# Side-chain substitutions in a minibinder against methenyltetrahydrofolate cyclohydrolase

The target was methenyltetrahydrofolate cyclohydrolase from *Clostridium ljungdahlii*: MCKKDFLNFMEKDTDAFLSLMKAYKMPKKTEEEIKVRKEAIKKGNENAQNIPFEVAKSAYKLYSYIAIAVNYGNKNAISDAGVAASLTETAIEGALLNVKINIQGIKDEVYKKKMTDECSKLLKKSTDKKKEIMEIIEVKLK

The starting design was a 66-residue minibinder: SRRRERLTRAVKEALEKAGMDPERAQRLGERFAELFGDYLSPGQAALIAALAYVFYRLFKRLEESQ

The site was largely helical. The binder's third helix lay along hydrophobic target residues, including Leu62, Ile66, Ala84 and Leu87, and formed salt bridges with target Asp80. Its second helix met target Leu7, Glu11, Phe17 and Leu18. All complexes described here were computer models, and every binding outcome was predicted from them rather than measured. Throughout, substituted residues belong to the binder and their contact partners to the target.

## 1. Positions 24, 59, 61 and 65

Glutamate was put in place of Arg24 and Phe59, tryptophan in place of Arg61, and asparagine in place of Ser65. The arginines had formed salt bridges with target Glu11 and Asp80, respectively; the others made little contact.

The variant ranked far worse than the starting design. No reliable complex emerged, possibly because both salt bridges were removed and a negative charge was placed near Glu11.

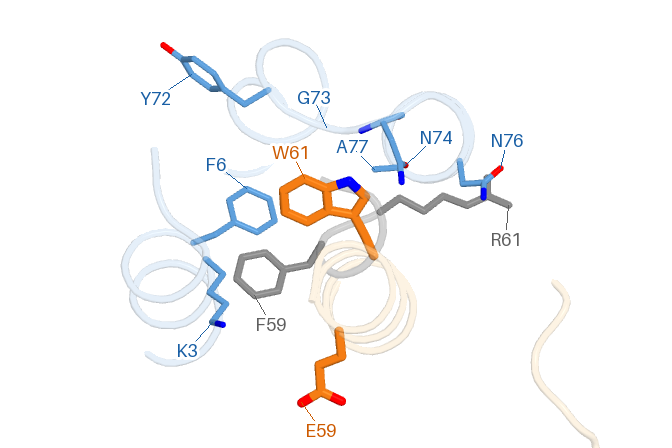
Tryptophan in place of Arg61 and glutamate in place of Phe59 near target Phe6, Asn76 and Ala77, with old side chains gray, new ones orange and target residues blue. Only one of the repeated predictions is pictured each time, with dashes for its possible hydrogen bonds; the description keeps to bonds found in a majority of the models.

## 2. Positions 14, 36, 52 and 55

This trial placed glycine at Ala14, leucine at Phe36, phenylalanine at Ala52 and methionine at Phe55. Neither alanine had a steady partner. Phe36 had touched target Leu18, and Phe55 target Leu62, Ile66 and Ala84.

Predicted to bind more tightly, this design became the running best. Phe52 reached target Met10, while Met55 kept Leu62 and Ile66 and exchanged Ala84 for Phe6. Gly14 and Leu36 made little or no contact. A larger side chain beside a more flexible one may have filled this hydrophobic patch better.

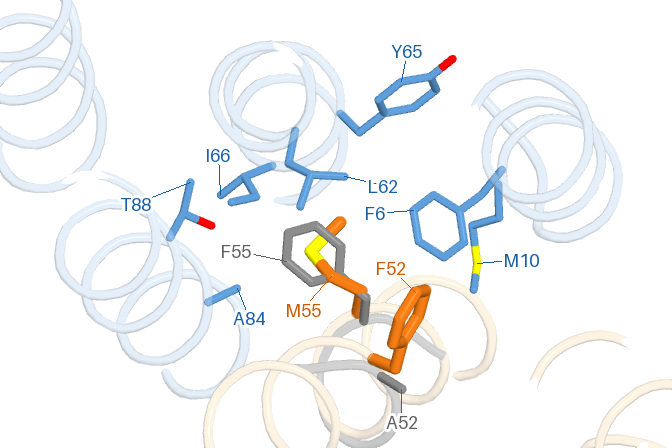
Methionine in place of Phe55 and phenylalanine in place of Ala52, with target Phe6, Met10, Leu62 and Ile66.

## 3. Positions 47, 50, 58 and 65

Threonine stood in place of Leu47, glutamine of Ala50, isoleucine of Leu58 and aspartate of Ser65. Leu47 had covered target Leu87, Thr90 and Ala91, and Leu58 had nestled among target Ala69, Ala77, Asp80 and Ala81. The others only grazed the target.

The ranking was essentially unchanged, and the running best was retained. Thr47 lost Leu87 and Ile58 kept only Asp80, but new hydrogen bonds, from binder Asp65 to target Asn74 and from the binder's Tyr39 backbone to target Asn98, perhaps compensated.

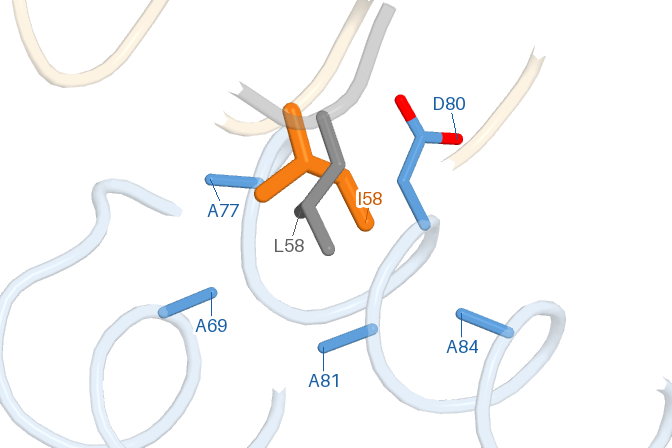
Isoleucine in place of Leu58, with target Ala69, Ala77, Asp80 and Ala81.

## 4. Positions 27, 44, 55 and 63

The substitutions were leucine in place of Arg27, serine of Gln44, isoleucine of Met55 and tryptophan of Glu63. Arg27 had no steady partner, whereas Met55 occupied the hydrophobic patch. Gln44 had hydrogen-bonded to target Gly94 and Asn98, and Glu63 had paired with target Lys3.

Predicted binding was much weaker, and the variant was dropped. Its position on the target was uncertain. Serine was probably too short for the glutamine's bonds, and tryptophan could form no salt bridge.

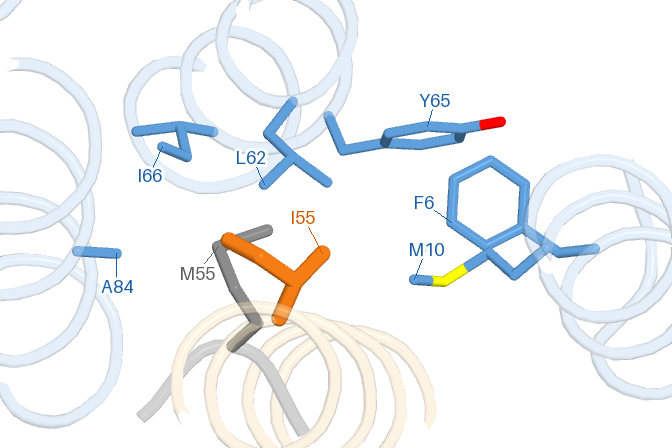
Isoleucine in place of Met55, with target Phe6, Leu62 and Ile66.

## 5. Positions 28, 32, 47 and 58

Asparagine was introduced in place of Leu28, leucine of Phe32, valine of Leu47 and arginine of Leu58. Leu28 had rested against target Glu11, Leu47 beside Leu87, and Leu58 in the alanine-lined pocket. Phe32 lacked steady contact.

This combination ranked far worse and was set aside. It gave no dependable model; a long, charged arginine in a small pocket was one plausible cause.

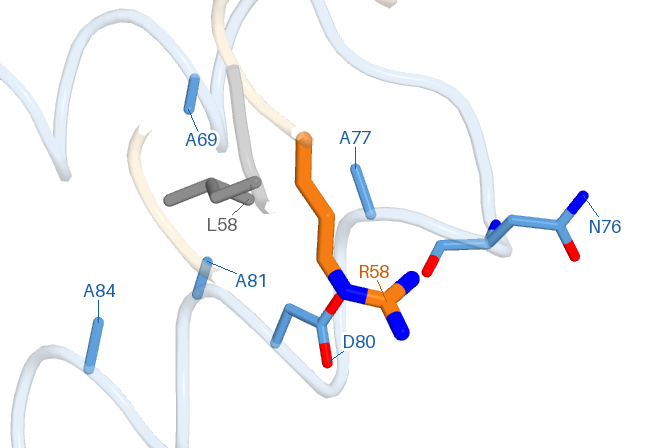
Arginine in place of Leu58, overlaid on the earlier pose, with target Ala69, Ala77, Asp80 and Ala81.

## 6. Positions 24, 28, 54 and 63

Methionine was tried in place of Arg24, phenylalanine of Leu28, threonine of Val54 and asparagine of Glu63. Arg24 and Leu28 had met target Glu11, and Glu63 target Lys3. Val54 had lain against target Asp80, Val83, Ala84 and Leu87.

The running best stood, as the variant was predicted to bind far more weakly. Its placement was unresolved. Removing salt bridges while bringing a hydroxyl onto a mostly nonpolar surface may have been costly.

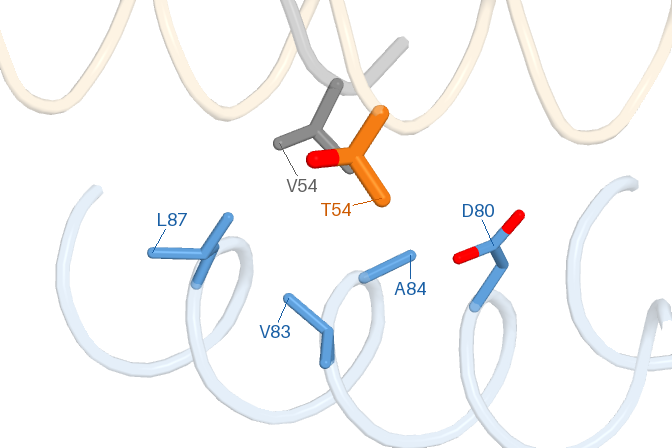
Threonine in place of Val54, with target Asp80, Val83, Ala84 and Leu87.

## 7. Positions 39, 52, 59 and 62

Here aspartate took the place of Tyr39, methionine of Phe52, leucine of Phe59 and phenylalanine of Leu62. In that order, the old residues had touched target Met21 and Ile51, Met10, Met1 and Tyr65, and Tyr72.

The design ranked far worse and was discarded. Without a trustworthy complex, the loss of aromatic packing at several sites remained only a possible explanation.

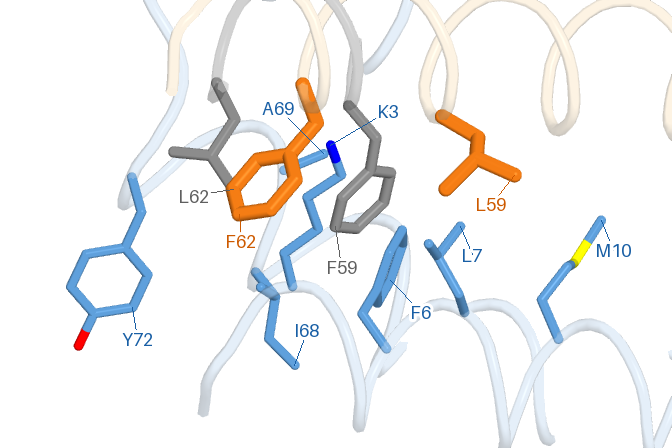
Phenylalanine in place of Leu62 and leucine in place of Phe59, with target Phe6, Ile68 and Tyr72.

## 8. Positions 52, 56, 58 and 59

Isoleucine was set in place of Phe52, aspartate of Tyr56, phenylalanine of Leu58 and tryptophan of Phe59. Tyr56 had touched target Leu7 and hydrogen-bonded to Lys3. The others had met target Met10, the alanine pocket, and Met1 and Tyr65, respectively.

Much weaker binding was predicted, leaving the running best unchanged. No clear binding mode appeared, and the enlarged side chains at 58 and 59 may have crowded the interface.

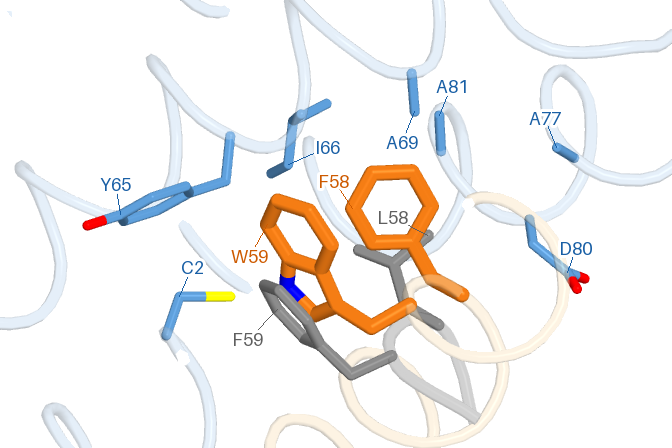
Phenylalanine in place of Leu58 and tryptophan in place of Phe59, with target Tyr65, Ala69, Ala77 and Ala81.

## 9. Positions 47, 51, 62 and 66

The variant carried methionine in place of Leu47, alanine of Leu51, isoleucine of Leu62 and asparagine of Gln66. Leu47 and Leu51 had shared target Leu87, with Leu51 also reaching target Leu62. Binder Leu62 and, faintly, Gln66 had met target Tyr72.

It ranked far worse and was not kept. The docking was unreliable, perhaps because alanine left a cavity between the target's leucines.

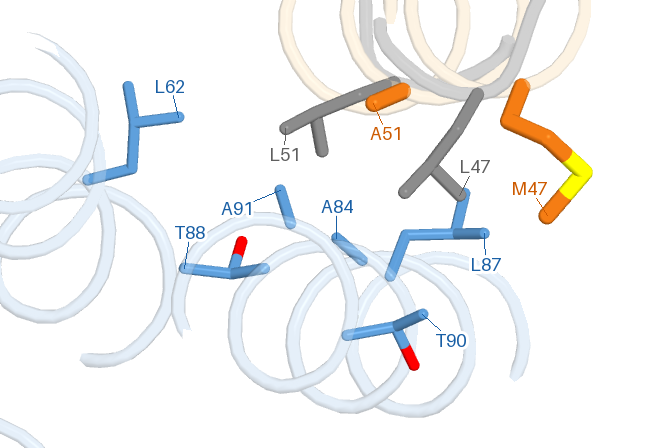
Methionine in place of Leu47 and alanine in place of Leu51, overlaid on the earlier pose, with target Leu62, Leu87 and Ala91.

## 10. Positions 35, 36 and 61

Arginine was installed in place of Leu35, tyrosine of Leu36 and serine of Arg61. Leu35 had contacted target Phe17, Leu18 and Met21, while Leu36 only brushed Met21 and Val55. Arg61 had bonded to target Asn76 and Asp80.

The design was predicted to bind far more tightly and became the running best. Arg35 lay along target Asp13 to Phe17, hydrogen-bonded to the Asp13 and Thr14 backbone, and formed a salt bridge with Glu54. Tyr36 also bonded to the Asp13 backbone and touched Ile51, Glu54 and Val55. Ser61 hydrogen-bonded to Asn74. Long side chains with donor tips probably suited the acidic region's backbone carbonyls, although no substitution was tested alone.

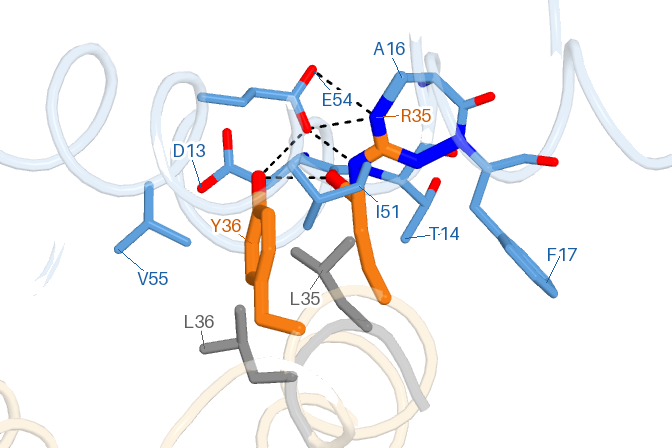
Arginine in place of Leu35 and tyrosine in place of Leu36, with target Asp13, Thr14, Phe17 and Glu54.

## 11. Positions 15, 52 and 58

Valine went in place of Leu15, isoleucine of Phe52 and phenylalanine of Leu58. The first two had touched target Met10, and Leu58 had filled the alanine pocket.

The variant ranked far worse and was abandoned, with no credible complex. As in trial 8, a ring at 58 accompanied isoleucine at 52, so crowding of the pocket could not be separated from poorer coverage of Met10.

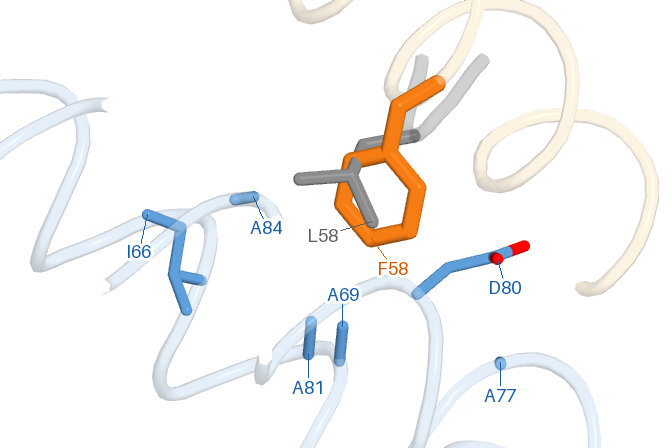
Phenylalanine in place of Leu58, with target Ile66, Ala69, Ala77 and Ala81.

## 12. Positions 17, 31, 32 and 47

Alanine was used in place of Lys17 and Arg31, tyrosine in place of Phe32, and threonine in place of Leu47. Arg31 had paired with target Glu11, and Leu47 had covered Leu87, Thr90 and Ala91. The others had no steady partners.

This design ranked better and was carried forward. Ala31 settled against target Thr14, which Tyr32 grazed, and Ala17 made no steady contact. Thr47 again gave up Leu87, but binder Ala50 now met it and binder Leu51 gained target Thr88. Smaller side chains may have allowed closer seating.

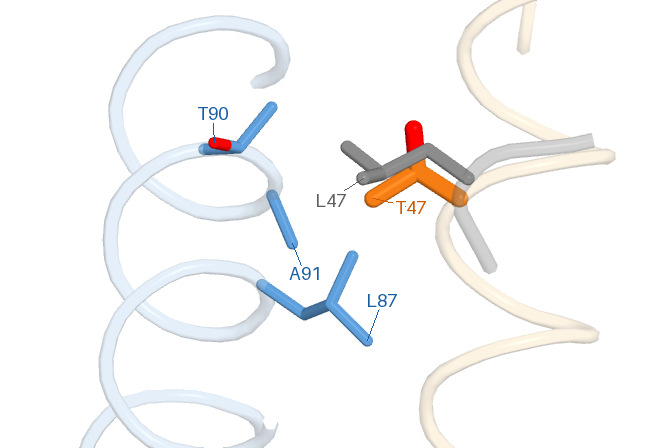
Threonine in place of Leu47, with target Leu87, Thr90 and Ala91.

## 13. Positions 17, 28, 31 and 35

Arginine was placed at Ala17 and Ala31, isoleucine at Leu28 and lysine at Arg35. Ala17 had been free of the target. Leu28 had touched target Leu7, Met10 and Glu11, Ala31 had met Thr14, and Arg35 had spanned Asp13 to Phe17 and paired with Glu54.

Predicted binding was about the same, so the running best remained. Ile28 lost Leu7, and the arginines made little or no contact. Lys35 lost the salt bridge but bonded to the Asp13 and Thr14 backbone, suggesting that backbone bonding mattered more than pairing with Glu54.

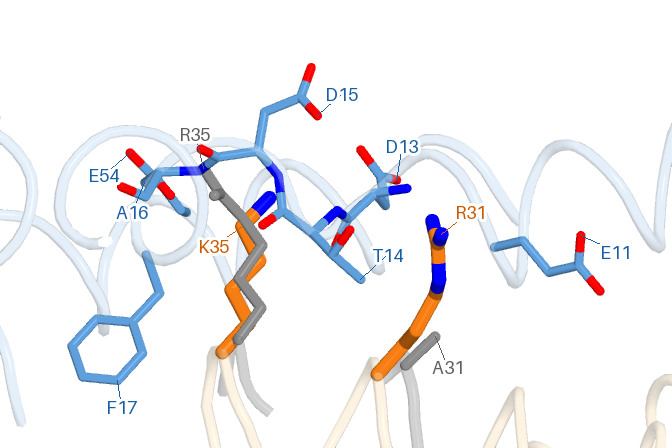
Lysine in place of Arg35 and arginine in place of Ala31, with target Glu11, Asp13, Thr14 and Glu54.

## 14. Positions 38, 56, 58 and 63

Lysine appeared in place of Asp38, phenylalanine in place of Tyr56, and aspartate in place of Leu58 and Glu63. Asp38 had skimmed target Phe17, Tyr56 and Glu63 had engaged Lys3, and Leu58 had occupied the alanine pocket.

The variant ranked far worse and went no further. It could not be placed convincingly. Aspartate at 58 would probably have buried a charge beside the like-charged target Asp80.

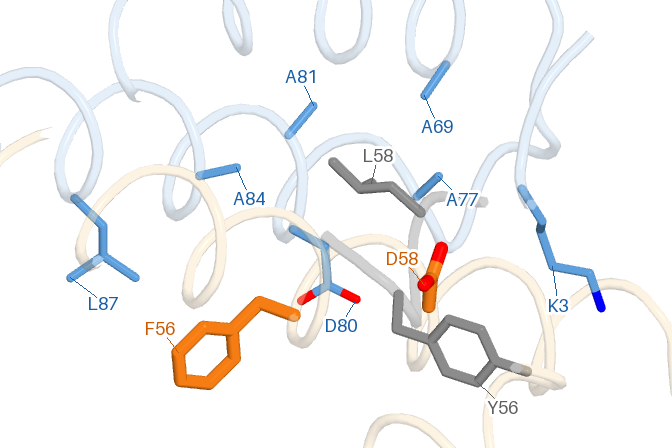
Aspartate in place of Leu58 and phenylalanine in place of Tyr56, overlaid on the earlier pose, with target Lys3, Ala77 and Asp80.

## 15. Positions 52, 56, 57 and 64

Tryptophan was tested in place of Phe52, asparagine of Tyr56, histidine of Arg57 and glutamine of Glu64. The old residues had respectively touched target Met10, touched Lys3, paired with Asp80 and grazed Asn74.

Binding was predicted to be far weaker, and the running best was kept. Trp52 added target Phe6, but Asn56 and Gln64 had no steady partners and His57 lost the salt bridge. Binder Tyr36 also lost its bond to target Asp13. These losses apparently outweighed the added packing.

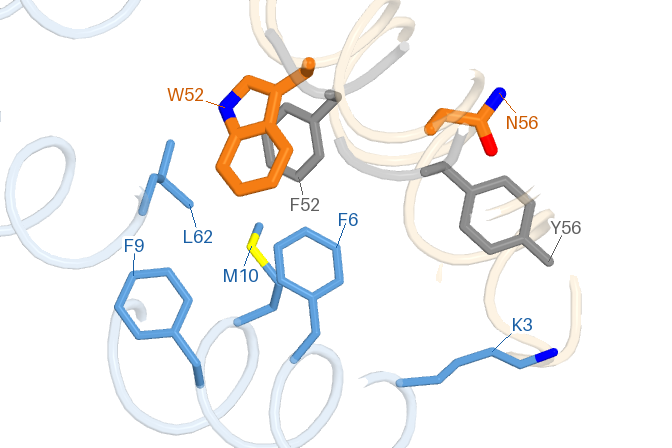
Tryptophan in place of Phe52 and asparagine in place of Tyr56, with target Lys3, Phe6 and Met10.

## 16. Positions 28, 59 and 66

Isoleucine was put in place of Leu28, lysine of Phe59 and histidine of Gln66. Leu28 had touched target Leu7, Met10 and Glu11, and Phe59 target Lys3 and Phe6. Gln66 had no steady partner.

The ranking hardly moved, and the substitutions were not adopted. The binder shifted, leaving Ile28 only brushing target Thr14 and His66 still unpaired. Binder Lys59, Met55 and Leu62 all reached target Tyr65, perhaps offsetting the lost contacts.

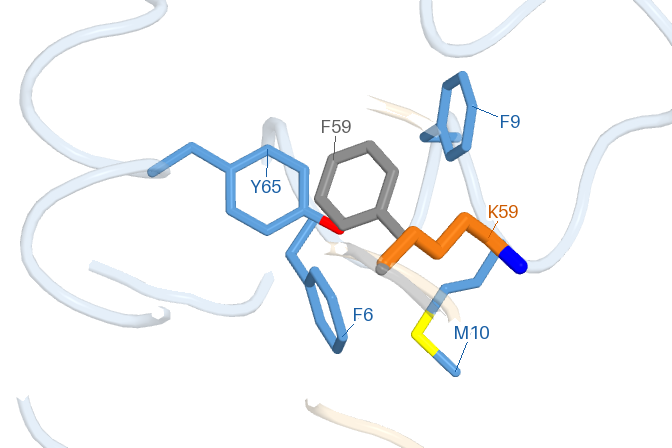
Lysine in place of Phe59, with the old binder overlaid on the new pose, near target Phe6 and Tyr65.

## What the predictions favored

The best design, from trial 12, combined the substitutions of trials 2, 10 and 12 and ranked far better than the start, with a confidently modeled interface: SRRRERLTRAVKEGLEAAGMDPERAQRLGEAYAERYGDYLSPGQAATIAALFYVMYRLFKSLEESQ

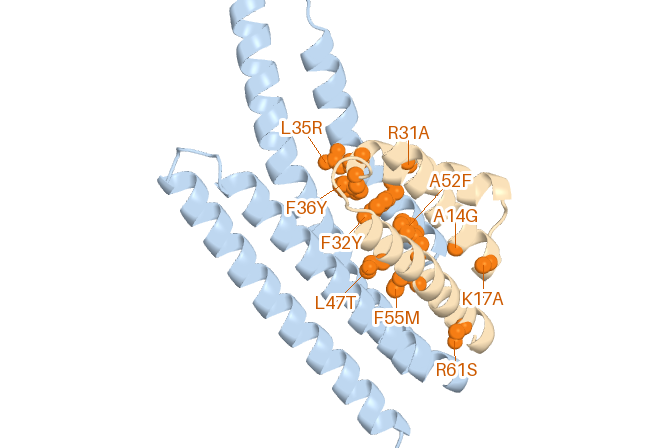
The final complex, with the target pale blue, the binder pale orange and side chains differing from the start as orange spheres.

Because substitutions came in groups, preferences at single positions remained inferences. The predictions favored a hydrophobic face on the binder's third helix: Leu51 and Val54 against the target surface around Ala84 and Leu87, Phe52 and Met55 toward target Met10 and Phe6, and leucine, or possibly isoleucine, at 58 by the alanine pocket. Small residues suited positions 31 and 47, and leucine or isoleucine suited 28.

Around this core, they favored arginine or lysine at 35 and tyrosine at 36, bonding to the target's Asp13 backbone. Binder Gln44, Arg57 and Ser61 supplied polar partners for target Asn98, Asp80 and Asn74, while Tyr56 and Glu63 engaged target Lys3. The models disfavored combinations that put a charge or ring at 58, shortened Leu51, made Val54 polar, or replaced Phe52, Tyr56 or Glu63.